# A nanobody against proteasome assembly chaperone 1

A lone tyrosine stands among the alanines, glycines and valines of a largely helical site on proteasome assembly chaperone 1 from Braconidae. This study follows substitutions in a nanobody directed at that site. The structures and their effects on binding are a model's presumably reasonable estimates, and none has been measured.

Target, possibly a single domain: MSGLFGEIVHPSSRAFWNEDDEEDDVGFDDAAKFTLEWSQDIPKKFNTLIVAETHLIVDFVKDYVLNTSENICNIKLSGSKNPSGIFKINDDLYVCTVSADVDLTVAGDFVESIHDVLMKTDNIIALTCNHISQLKTSVESLEPSFMRSLSTKKVSDIQKKFSPALKQPNIVSGVSAGVVAYSEAMNLSATLNVLYLDGFEFDSETIQPLINIFEKLIKIKLTKFTTKKTNFNKGNLYM

Starting nanobody, numbered sequentially: EVQLVESGGGVVQPGGSLRLSCVASRIIDDSNFMAWYRQTPGNQRDWLATILNGVFKMYADSVKGRFTVSRDNAKNTVYLQMNSLRPEDTALYYCRDIFSGYWGQGTLVTVSS

Modelled complex:
């Protein structure tokens, strides 16, 4: 009873009684909310790590990139049923999928939980999406979807120019924003890519900027997935 | 150009507390990613904490549980509350607007008996 409203919850290191009052701004404490469960030896290097966030992006990588790839780590949020995961695509490419259970209030804890992975990664690529109405711009493309990016200083000029820059005052949030912010703070190579689109689902045109990231920037072929194209027809074949 | 001015440094005994402030010359909002660093003579600046908004906060292991970052966008200010200070926390403390690349001038914290 009292632990529900005025008493500190035992399993949490958060100061729930009047400990939250120590500083109104105490949002994070030392209690680990995330546990990493590795199913194999932890890789010494991750070469390229993709961090995929938001429903559309996570569904895309599950459907077109992960295929039969090995899950090498579950990232479990305490009290949550749906873990995030790290998948090995090949020796040079890994994908982290961020579970929908990771909301904004725990996104910082999530990035902290994977900081060692980020530190072992040569090139970090965060992928997320927003509705086109969220982009604050004076005049922009008439394309059905488009990418905007925010790169750390350490990213090569070629990669920085792959997509137009996301300019202030545009707001980004969540794990993907935290990954690029942490990476800049730690002098790591990371690019946040935000796909803007005016829909709740992909079609053959709106998916193309994501395909370009994988085929032209990361340089892996999705041709067999694209050739089978049945995956692009939502509700017709499978999802 | 954004100017960042840190304040609140001083001399404190081990176990003590200090609150640092970083005031920006321009309006800052949640599109500004703010961080705190510290530097000892002859060493590189060490990252301590990052804040994206009032909810997203990250800390280096060396300070987690002792330091708290916060922001008040209405005052164009970012704070670092430092508790349980130790002699190894003696350093020049800087705030940074991460993606604009601007740094403050620093404020000195000395922890000694």
């Amino acid at each position: 009873m009292s632990g529900l409203f005025g008493e500190i919850v035992h399993p949490s290191s958060r100061a729930f009684w009047n400990e939250d009052d120590e500083e109104d701004d105490v949002g994070f404490d030392d209690a680990a909310k995330f546990t990493l469960e590795w199913s194999q030896d932890i890789p010494k290097k991750f070469n390229t790590l993709i961090v995929a966030e938001t429903h559309l992006i996570v569904d895309f990588v599950k459907d077109y990139v992960l295929n039969t790839s090995e899950n090498i780590c579950n990232i479990k949020l305490s009290g949550s049923k749906n873990p995030s995961g790290i998948f090995k695509i090949n020796d040079d490419l890994y994908v982290c999928t961020v579970s929908a259970d990771v909301d904004l209030t725990v996104a910082g804890d999530f990035v902290e939980s994977i900081h060692d992975v980020l530190m072992k990664t040569d090139n970090i690529i965060a992928l997320t999406c927003n509705h086109i109405s969220q982009l604050k711009t004076s005049v922009e493309s008439l394309e059905p979807s488009f990418m905007r990016s925010l790169s750390t200083k350490k990213v090569s000029d070629i990669q920085k120019k792959f997509s137009p820059a996301l300019k202030q005052p545009n707001i980004v949030s969540g794990v993907s924003a935290g990954v690029v912010a942490y990476s800049e703070a730690m002098n790591l190579s990371a690019t946040l890519n935000v796909l803007y689109l005016d829909g709740f689902e992909f079609d053959s045109e709106t998916i193309q900027p994501l395909i370009n990231i994988f085929e032209k920037l990361i340089k892996i072929k999705l041709t067999k997935f694209t050739t089978k194209k049945t995956n692009f027809n939502k509700g017709n074949l499978y999802m | 150009e954004v100017q960042l001015v840190e304040s609140g440094g001083g001399v404190v005994q081990p176990g003590g507390s200090l609150r640092l402030s970083c005031v920006a010359s321009r309006i800052i909002d949640d599109s500004n990613f703010m961080a705190w660093y510290r530097q000892t003579p002859g060493n590189q600046r060490d990252w301590l904490a990052t804040i994206l908004n009032g909810v997203f906060k990250m800390y280096a292991d060396s300070v987690k549980g002792r330091f708290t970052v916060s922001r008040d966008n209405a005052k164009n200010t970012v704070y670092l509350q430092m508790n349980s200070l130790r002699p190894e926390d003696t350093a020049l403390y800087y705030c940074r607007d991460i993606f604009s690349g601007y740094w403050g001038q620093g404020t000195l914290v000395t922890v000694s008996s």

The binder's CDR2 lies against target helices bearing Gly108 and the tyrosine, Tyr182. CDR1 reaches the target loop around Pro169, and CDR3 meets target Leu150 and Glu184.

## 1. Lys57Arg and Met58Trp

Here Lys57Arg and Met58Trp, both in CDR2, are examined. Predicted binding is greatly diminished. Lys57 only grazes target Gly108 and Glu112, whereas Met58 rests against target Val111, Glu112 and Tyr182. The variant cannot be placed reliably. A rigid indole may not fit where methionine does, although the arginine could also contribute.

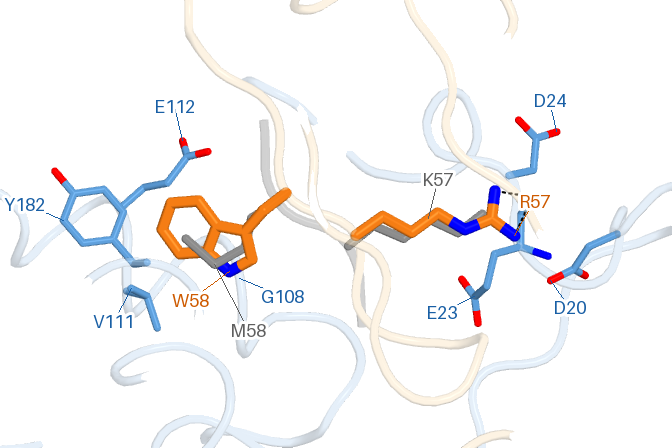
Met58Trp and Lys57Arg near target Val111, Glu112 and Tyr182, with old side chains gray, new ones orange and target residues blue. Dashes in these pictures mark polar contacts in a single prediction; some don't hold up in repeat predictions, and the text doesn't count them.

## 2. Ser31Tyr

Ser31Tyr, in CDR1, probably makes a far worse binder. The small serine sits against target Pro169 and Ile171, and with tyrosine no dependable binding mode emerges. There may be too little room beside this loop for a ring.

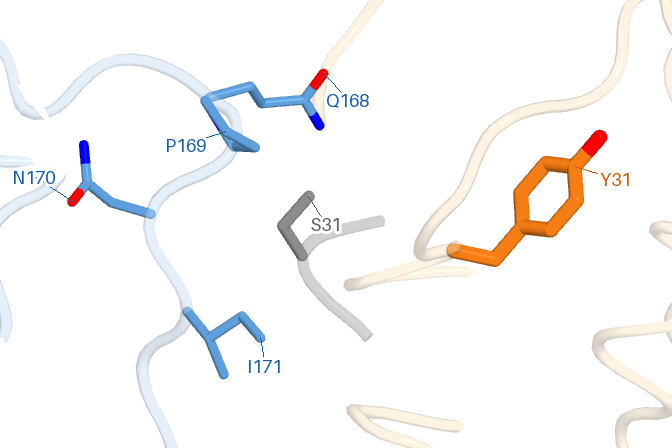
Ser31Tyr, laid onto the earlier design's pose, beside target Pro169 and Ile171.

## 3. Ser31Thr and Thr50Asp

With Ser31Thr in CDR1 and Thr50Asp in CDR2, predicted binding falls steeply. The variant's placement is uncertain. Threonine adds a branch where serine meets target Pro169 and Ile171, and aspartate puts a charge where Thr50 brushes target Ala181 and Ala185. Either crowding or a poorly solvated charge could be responsible.

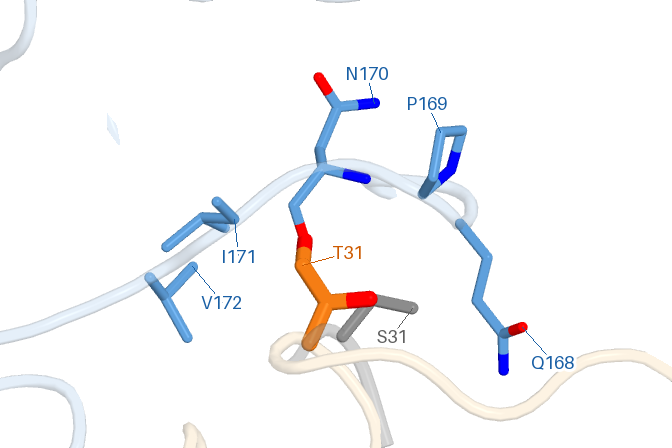
Ser31Thr beside target Gln168, Pro169 and Ile171.

## 4. Lys57Ile

The next substitution is Lys57Ile in CDR2. Binding is predicted to be diminished. Both side chains only skim target Gly108 and Glu112, so the local contacts do not explain the result. Elsewhere, binder Asp30 loses its contact with target Ile171.

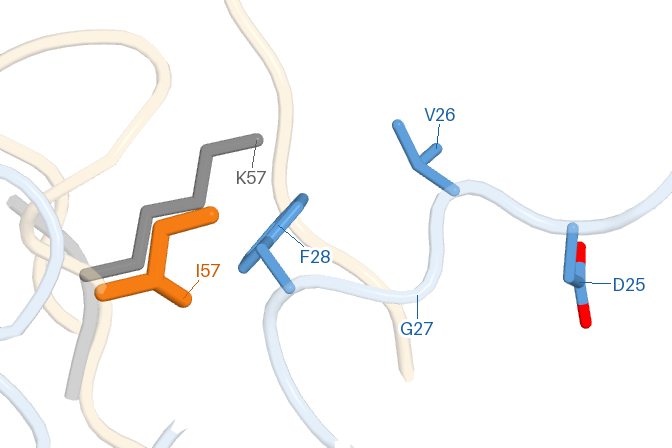
Lys57Ile with target Asp25, Val26, Gly27 and Phe28.

## 5. Asp29Leu and Asn32Trp

The CDR1 pair Asp29Leu and Asn32Trp probably gives a much poorer binder. Leu29 gives up the aspartate's faint contact with target Pro169. Trp32 lies against target Leu150 and Gln168 and hydrogen-bonds to the glutamine, which Asn32 only grazes. The binder also shifts, so the added contacts may come at the expense of overall fit.

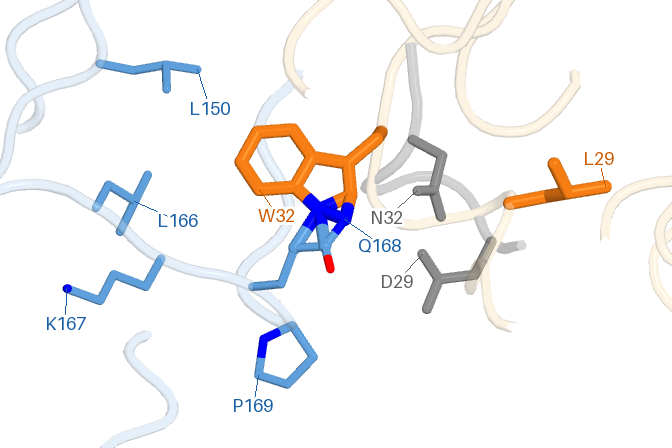
Asn32Trp and Asp29Leu near target Leu150, Gln168 and Pro169.

## 6. Phe33Trp and Phe56Tyr

With Phe33Trp in CDR1 and Phe56Tyr in CDR2, computed binding drops sharply. Phe33 covers target Leu150, Val172 and Ala181, while Phe56 covers target Ala107, Gly108, Val111 and Gly178. No reliable complex is found for the variant. Both substitutions enlarge a ring on a nonpolar surface, and either may overfill its space.

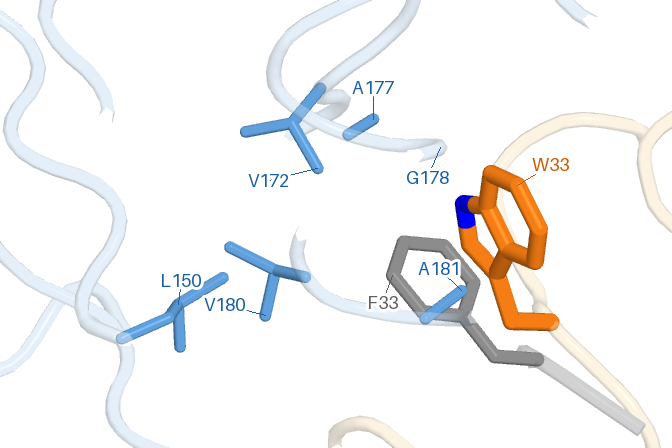
Phe33Trp among target Leu150, Val172 and Ala181.

## 7. Phe33Arg and Ile98Lys

Here Phe33Arg in CDR1 is combined with Ile98Lys in CDR3. Predicted binding is severely diminished, and the binder's position becomes uncertain. Ile98 lies against target Glu184, which lysine could in principle pair with, but binder Arg96 already does so. Arginine at 33 brings a charge to a hydrophobic patch, a plausible cost that this pair does not isolate.

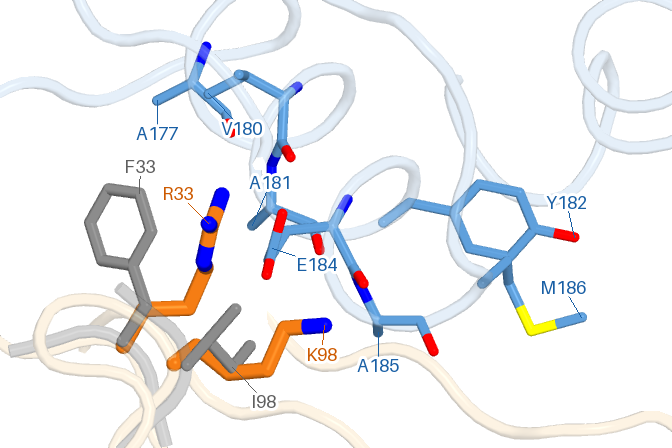
Phe33Arg and Ile98Lys, laid onto the earlier design's pose, near target Ala181, Glu184 and Ala185.

## 8. Phe56Met

Phe56Met, in CDR2, probably makes a better binder and becomes the best design so far. Methionine keeps the ring's contacts with target Ala107 and Gly108, exchanging Val111 and Gly178 for Gly174. As the binder shifts, its Leu52 reaches target Ala181, and its Met58 leaves target Glu112 and gains Gly178. A flexible chain may let CDR2 settle more closely on this glycine-rich surface.

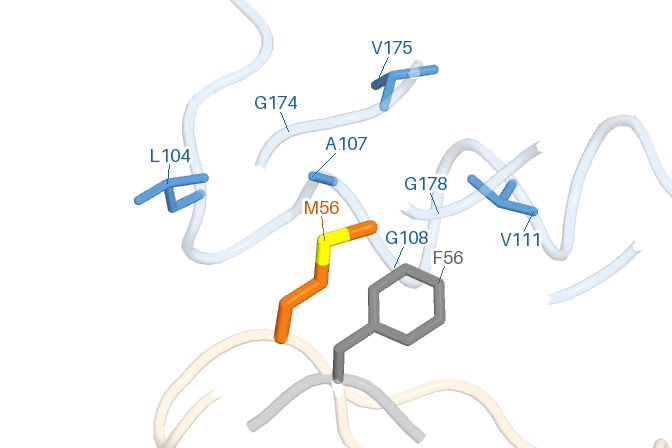
Phe56Met against target Ala107, Gly108, Val111 and Gly174.

## 9. Met56Phe and Ser100Thr

With Met56Phe in CDR2 and Ser100Thr in CDR3, predicted binding falls relative to the Met56 design. The ring resumes its former contacts, and Thr100 brushes target Gln168, where serine has no lasting partner. The binder moves, and its framework Tyr37 loses a hydrogen bond to the backbone of target Ala185. The result agrees with a preference for methionine, though threonine's share is unknown.

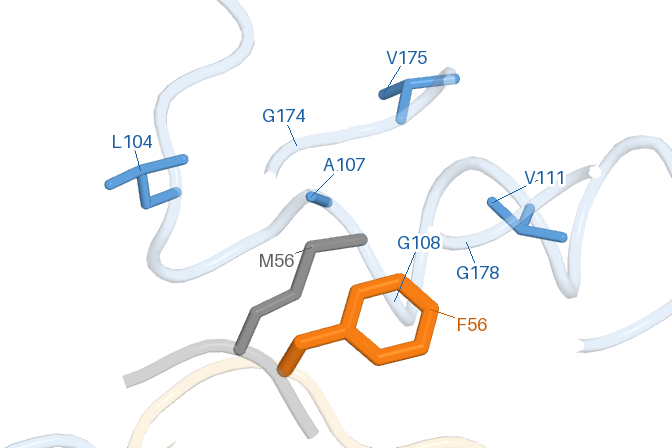
Met56Phe against target Ala107, Gly108, Val111 and Gly178.

## 10. Phe99Ser

Here Phe99Ser is introduced into CDR3 of the Met56 design. Binding is expected to be greatly diminished. Phe99 spans target Leu150, Val180, Ala181 and Glu184, while serine holds no persistent contact. The binder shifts, and its Tyr37 no longer rests against target Ala185. Position 99 appears to need a substantial nonpolar side chain.

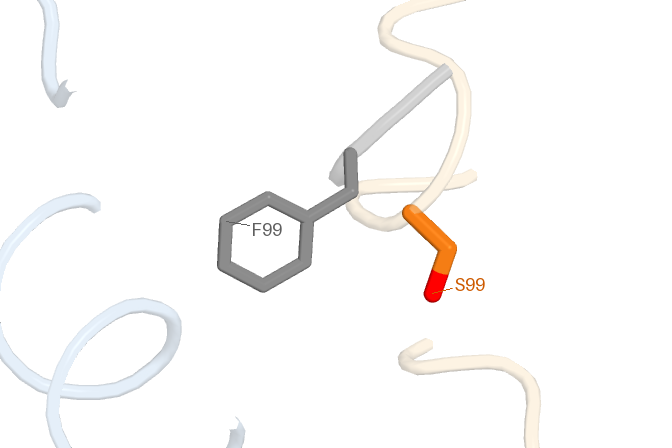
Phe99Ser, with the old binder laid onto the new pose and no target residue close enough to draw.

## 11. Phe33Pro and Leu52Thr

Phe33Pro in CDR1 with Leu52Thr in CDR2 probably yields a far weaker binder. Proline keeps target Ala181 but loses Val172. Threonine only grazes target Ala181, whereas leucine covers both it and Ala177. The binder shifts, perhaps because the two shorter side chains leave this hydrophobic face underfilled.

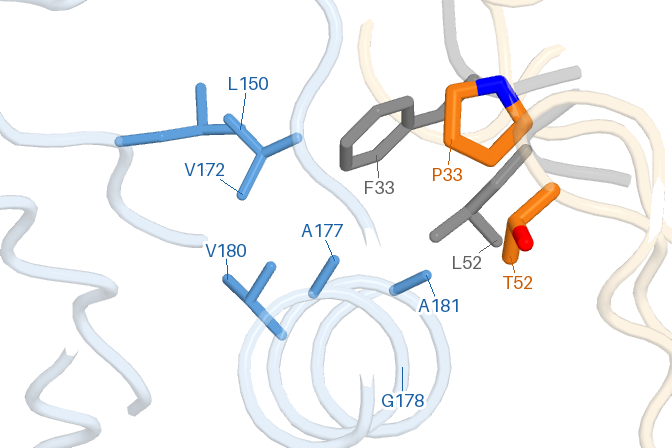
Phe33Pro and Leu52Thr near target Val172, Ala177 and Ala181.

## 12. Gly54Pro and Ser100Asn

With Gly54Pro in CDR2 and Ser100Asn in CDR3, predicted binding rises, and this variant succeeds the Met56 design as the best so far. Asn100 hydrogen-bonds to target Gln168, a contact serine lacks, and in the shifted complex binder Asn32 does likewise. Amides suit glutamine because they both donate and accept hydrogen bonds. Neither glycine nor proline at 54 holds a target contact, but proline may stiffen the loop, so the credit cannot be divided.

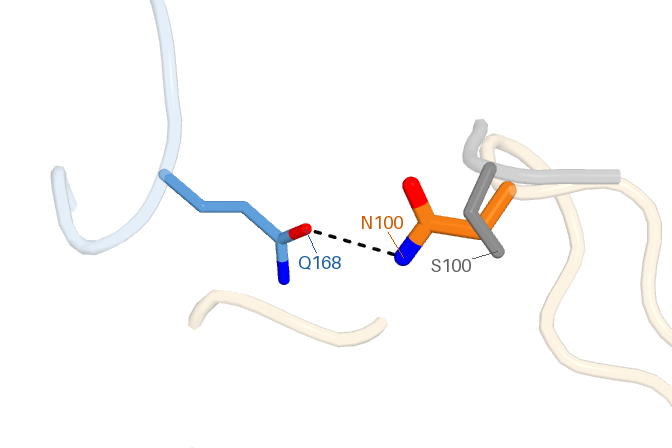
Ser100Asn beside target Gln168.

## 13. Thr50Gly

Here Thr50Gly, in CDR2, is examined. Predicted binding is essentially unaffected, and the substitution is not kept. Glycine loses only marginal contacts with target Ala181 and Ala185, suggesting that threonine contributes little.

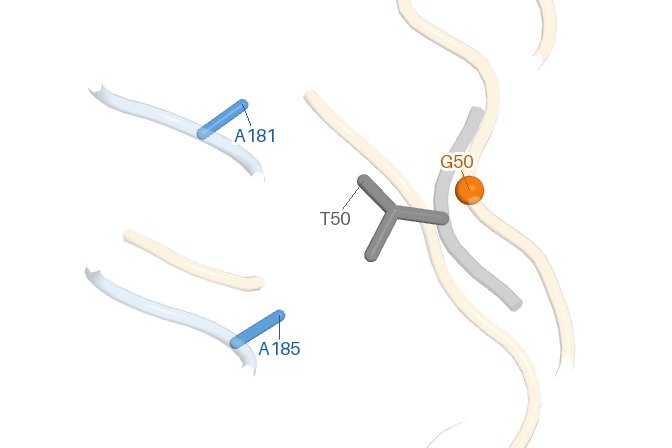
Thr50Gly near target Ala181 and Ala185.

## 14. Phe33Tyr

Phe33Tyr, in CDR1, is probably a neutral change and is not carried forward. Tyrosine keeps target Ala181 and replaces nonpolar contacts with Val172 and Ala177 with a hydrogen bond to the Val172 backbone. Binder Leu52 also gains target Gly178. The gains and losses seem to balance.

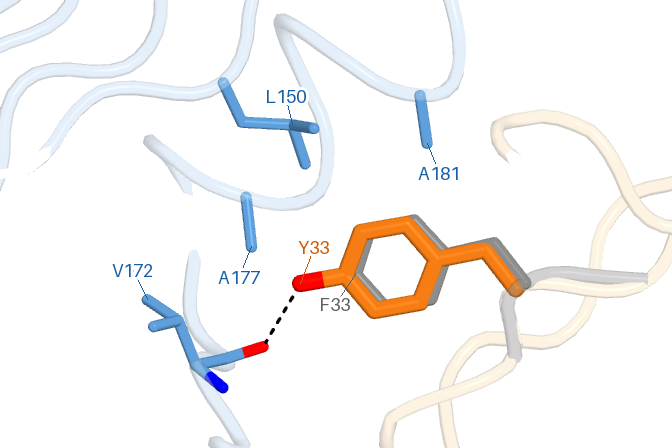
Phe33Tyr among target Val172, Ala177 and Ala181.

## 15. Phe99Met

With Phe99Met in CDR3, predicted binding stays about level, and phenylalanine is retained. Methionine holds target Leu150 and Glu184 but loses Thr152, Val180 and Ala181, while binder Ile98 gains target Ala185. Set beside the serine variant, this suggests that hydrophobic reach matters more than aromaticity.

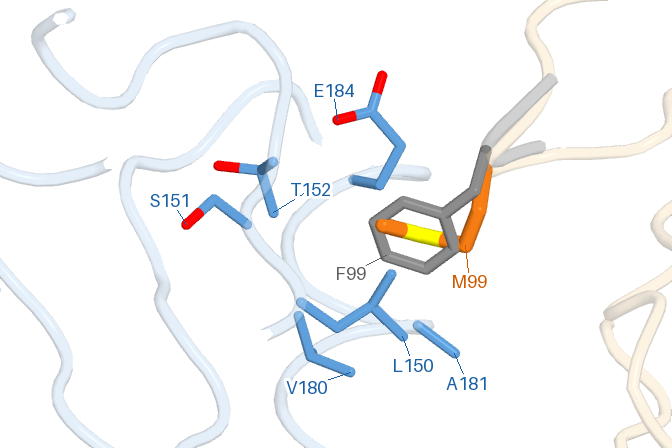
Phe99Met near target Leu150, Val180 and Glu184.

## 16. Met58His

Here Met58His, in CDR2, is examined. Predicted binding is greatly diminished. Met58 lies among target Gly108, Val111, Gly178 and Tyr182, and the histidine variant has no trustworthy placement. As with the variant containing tryptophan here, a rigid ring may fit poorly, and histidine adds polarity as well.

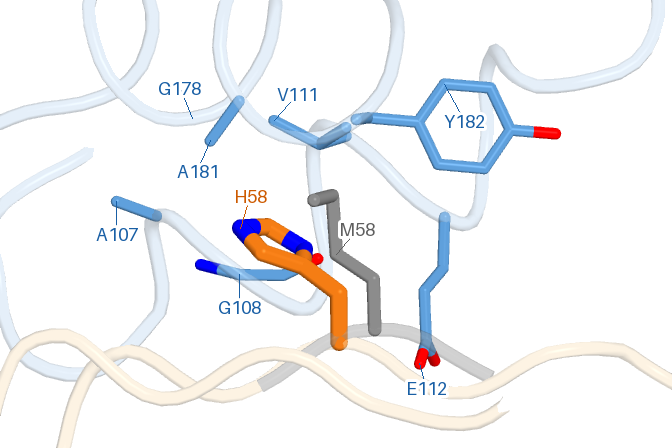
Met58His among target Gly108, Val111, Gly178 and Tyr182.

## What the target asks of a binder

The best design overall is variant 12, which carries Gly54Pro, Phe56Met and Ser100Asn. It is predicted to bind far better than the starting nanobody, with a confidently modelled interface.

Final nanobody: EVQLVESGGGVVQPGGSLRLSCVASRIIDDSNFMAWYRQTPGNQRDWLATILNPVMKMYADSVKGRFTVSRDNAKNTVYLQMNSLRPEDTALYYCRDIFNGYWGQGTLVTVSS

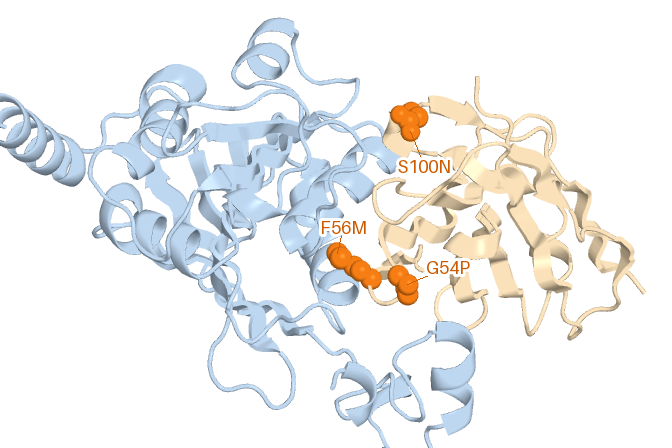
The final complex, with the target pale blue, the binder pale orange and side chains that differ from the start as orange spheres.

The predictions favor a hydrophobic center fitted to the target's small helical residues. In the binder, this means flexible methionines at 56 and 58, phenylalanine or tyrosine at 33, and phenylalanine or methionine at 99. Leu52 and Trp47 complete that surface, although neither is tested alone.

At the rim, the favored design offers Ser31, Asn32 and Asn100 to target Gln168, with proline at 54. It also keeps untested polar contacts: binder Lys64 with target Asp109 and Glu112, binder Arg96 with target Glu184, and binder Tyr37 with the target Ala185 backbone.

The predictions argue against tyrosine at 31, isoleucine at 57, histidine at 58 and serine at 99. Less certainly, because the evidence comes from paired substitutions, they discourage tryptophan at 32, 33 or 58, new charges on the hydrophobic face, and shortening the side chains at 33 and 52 together.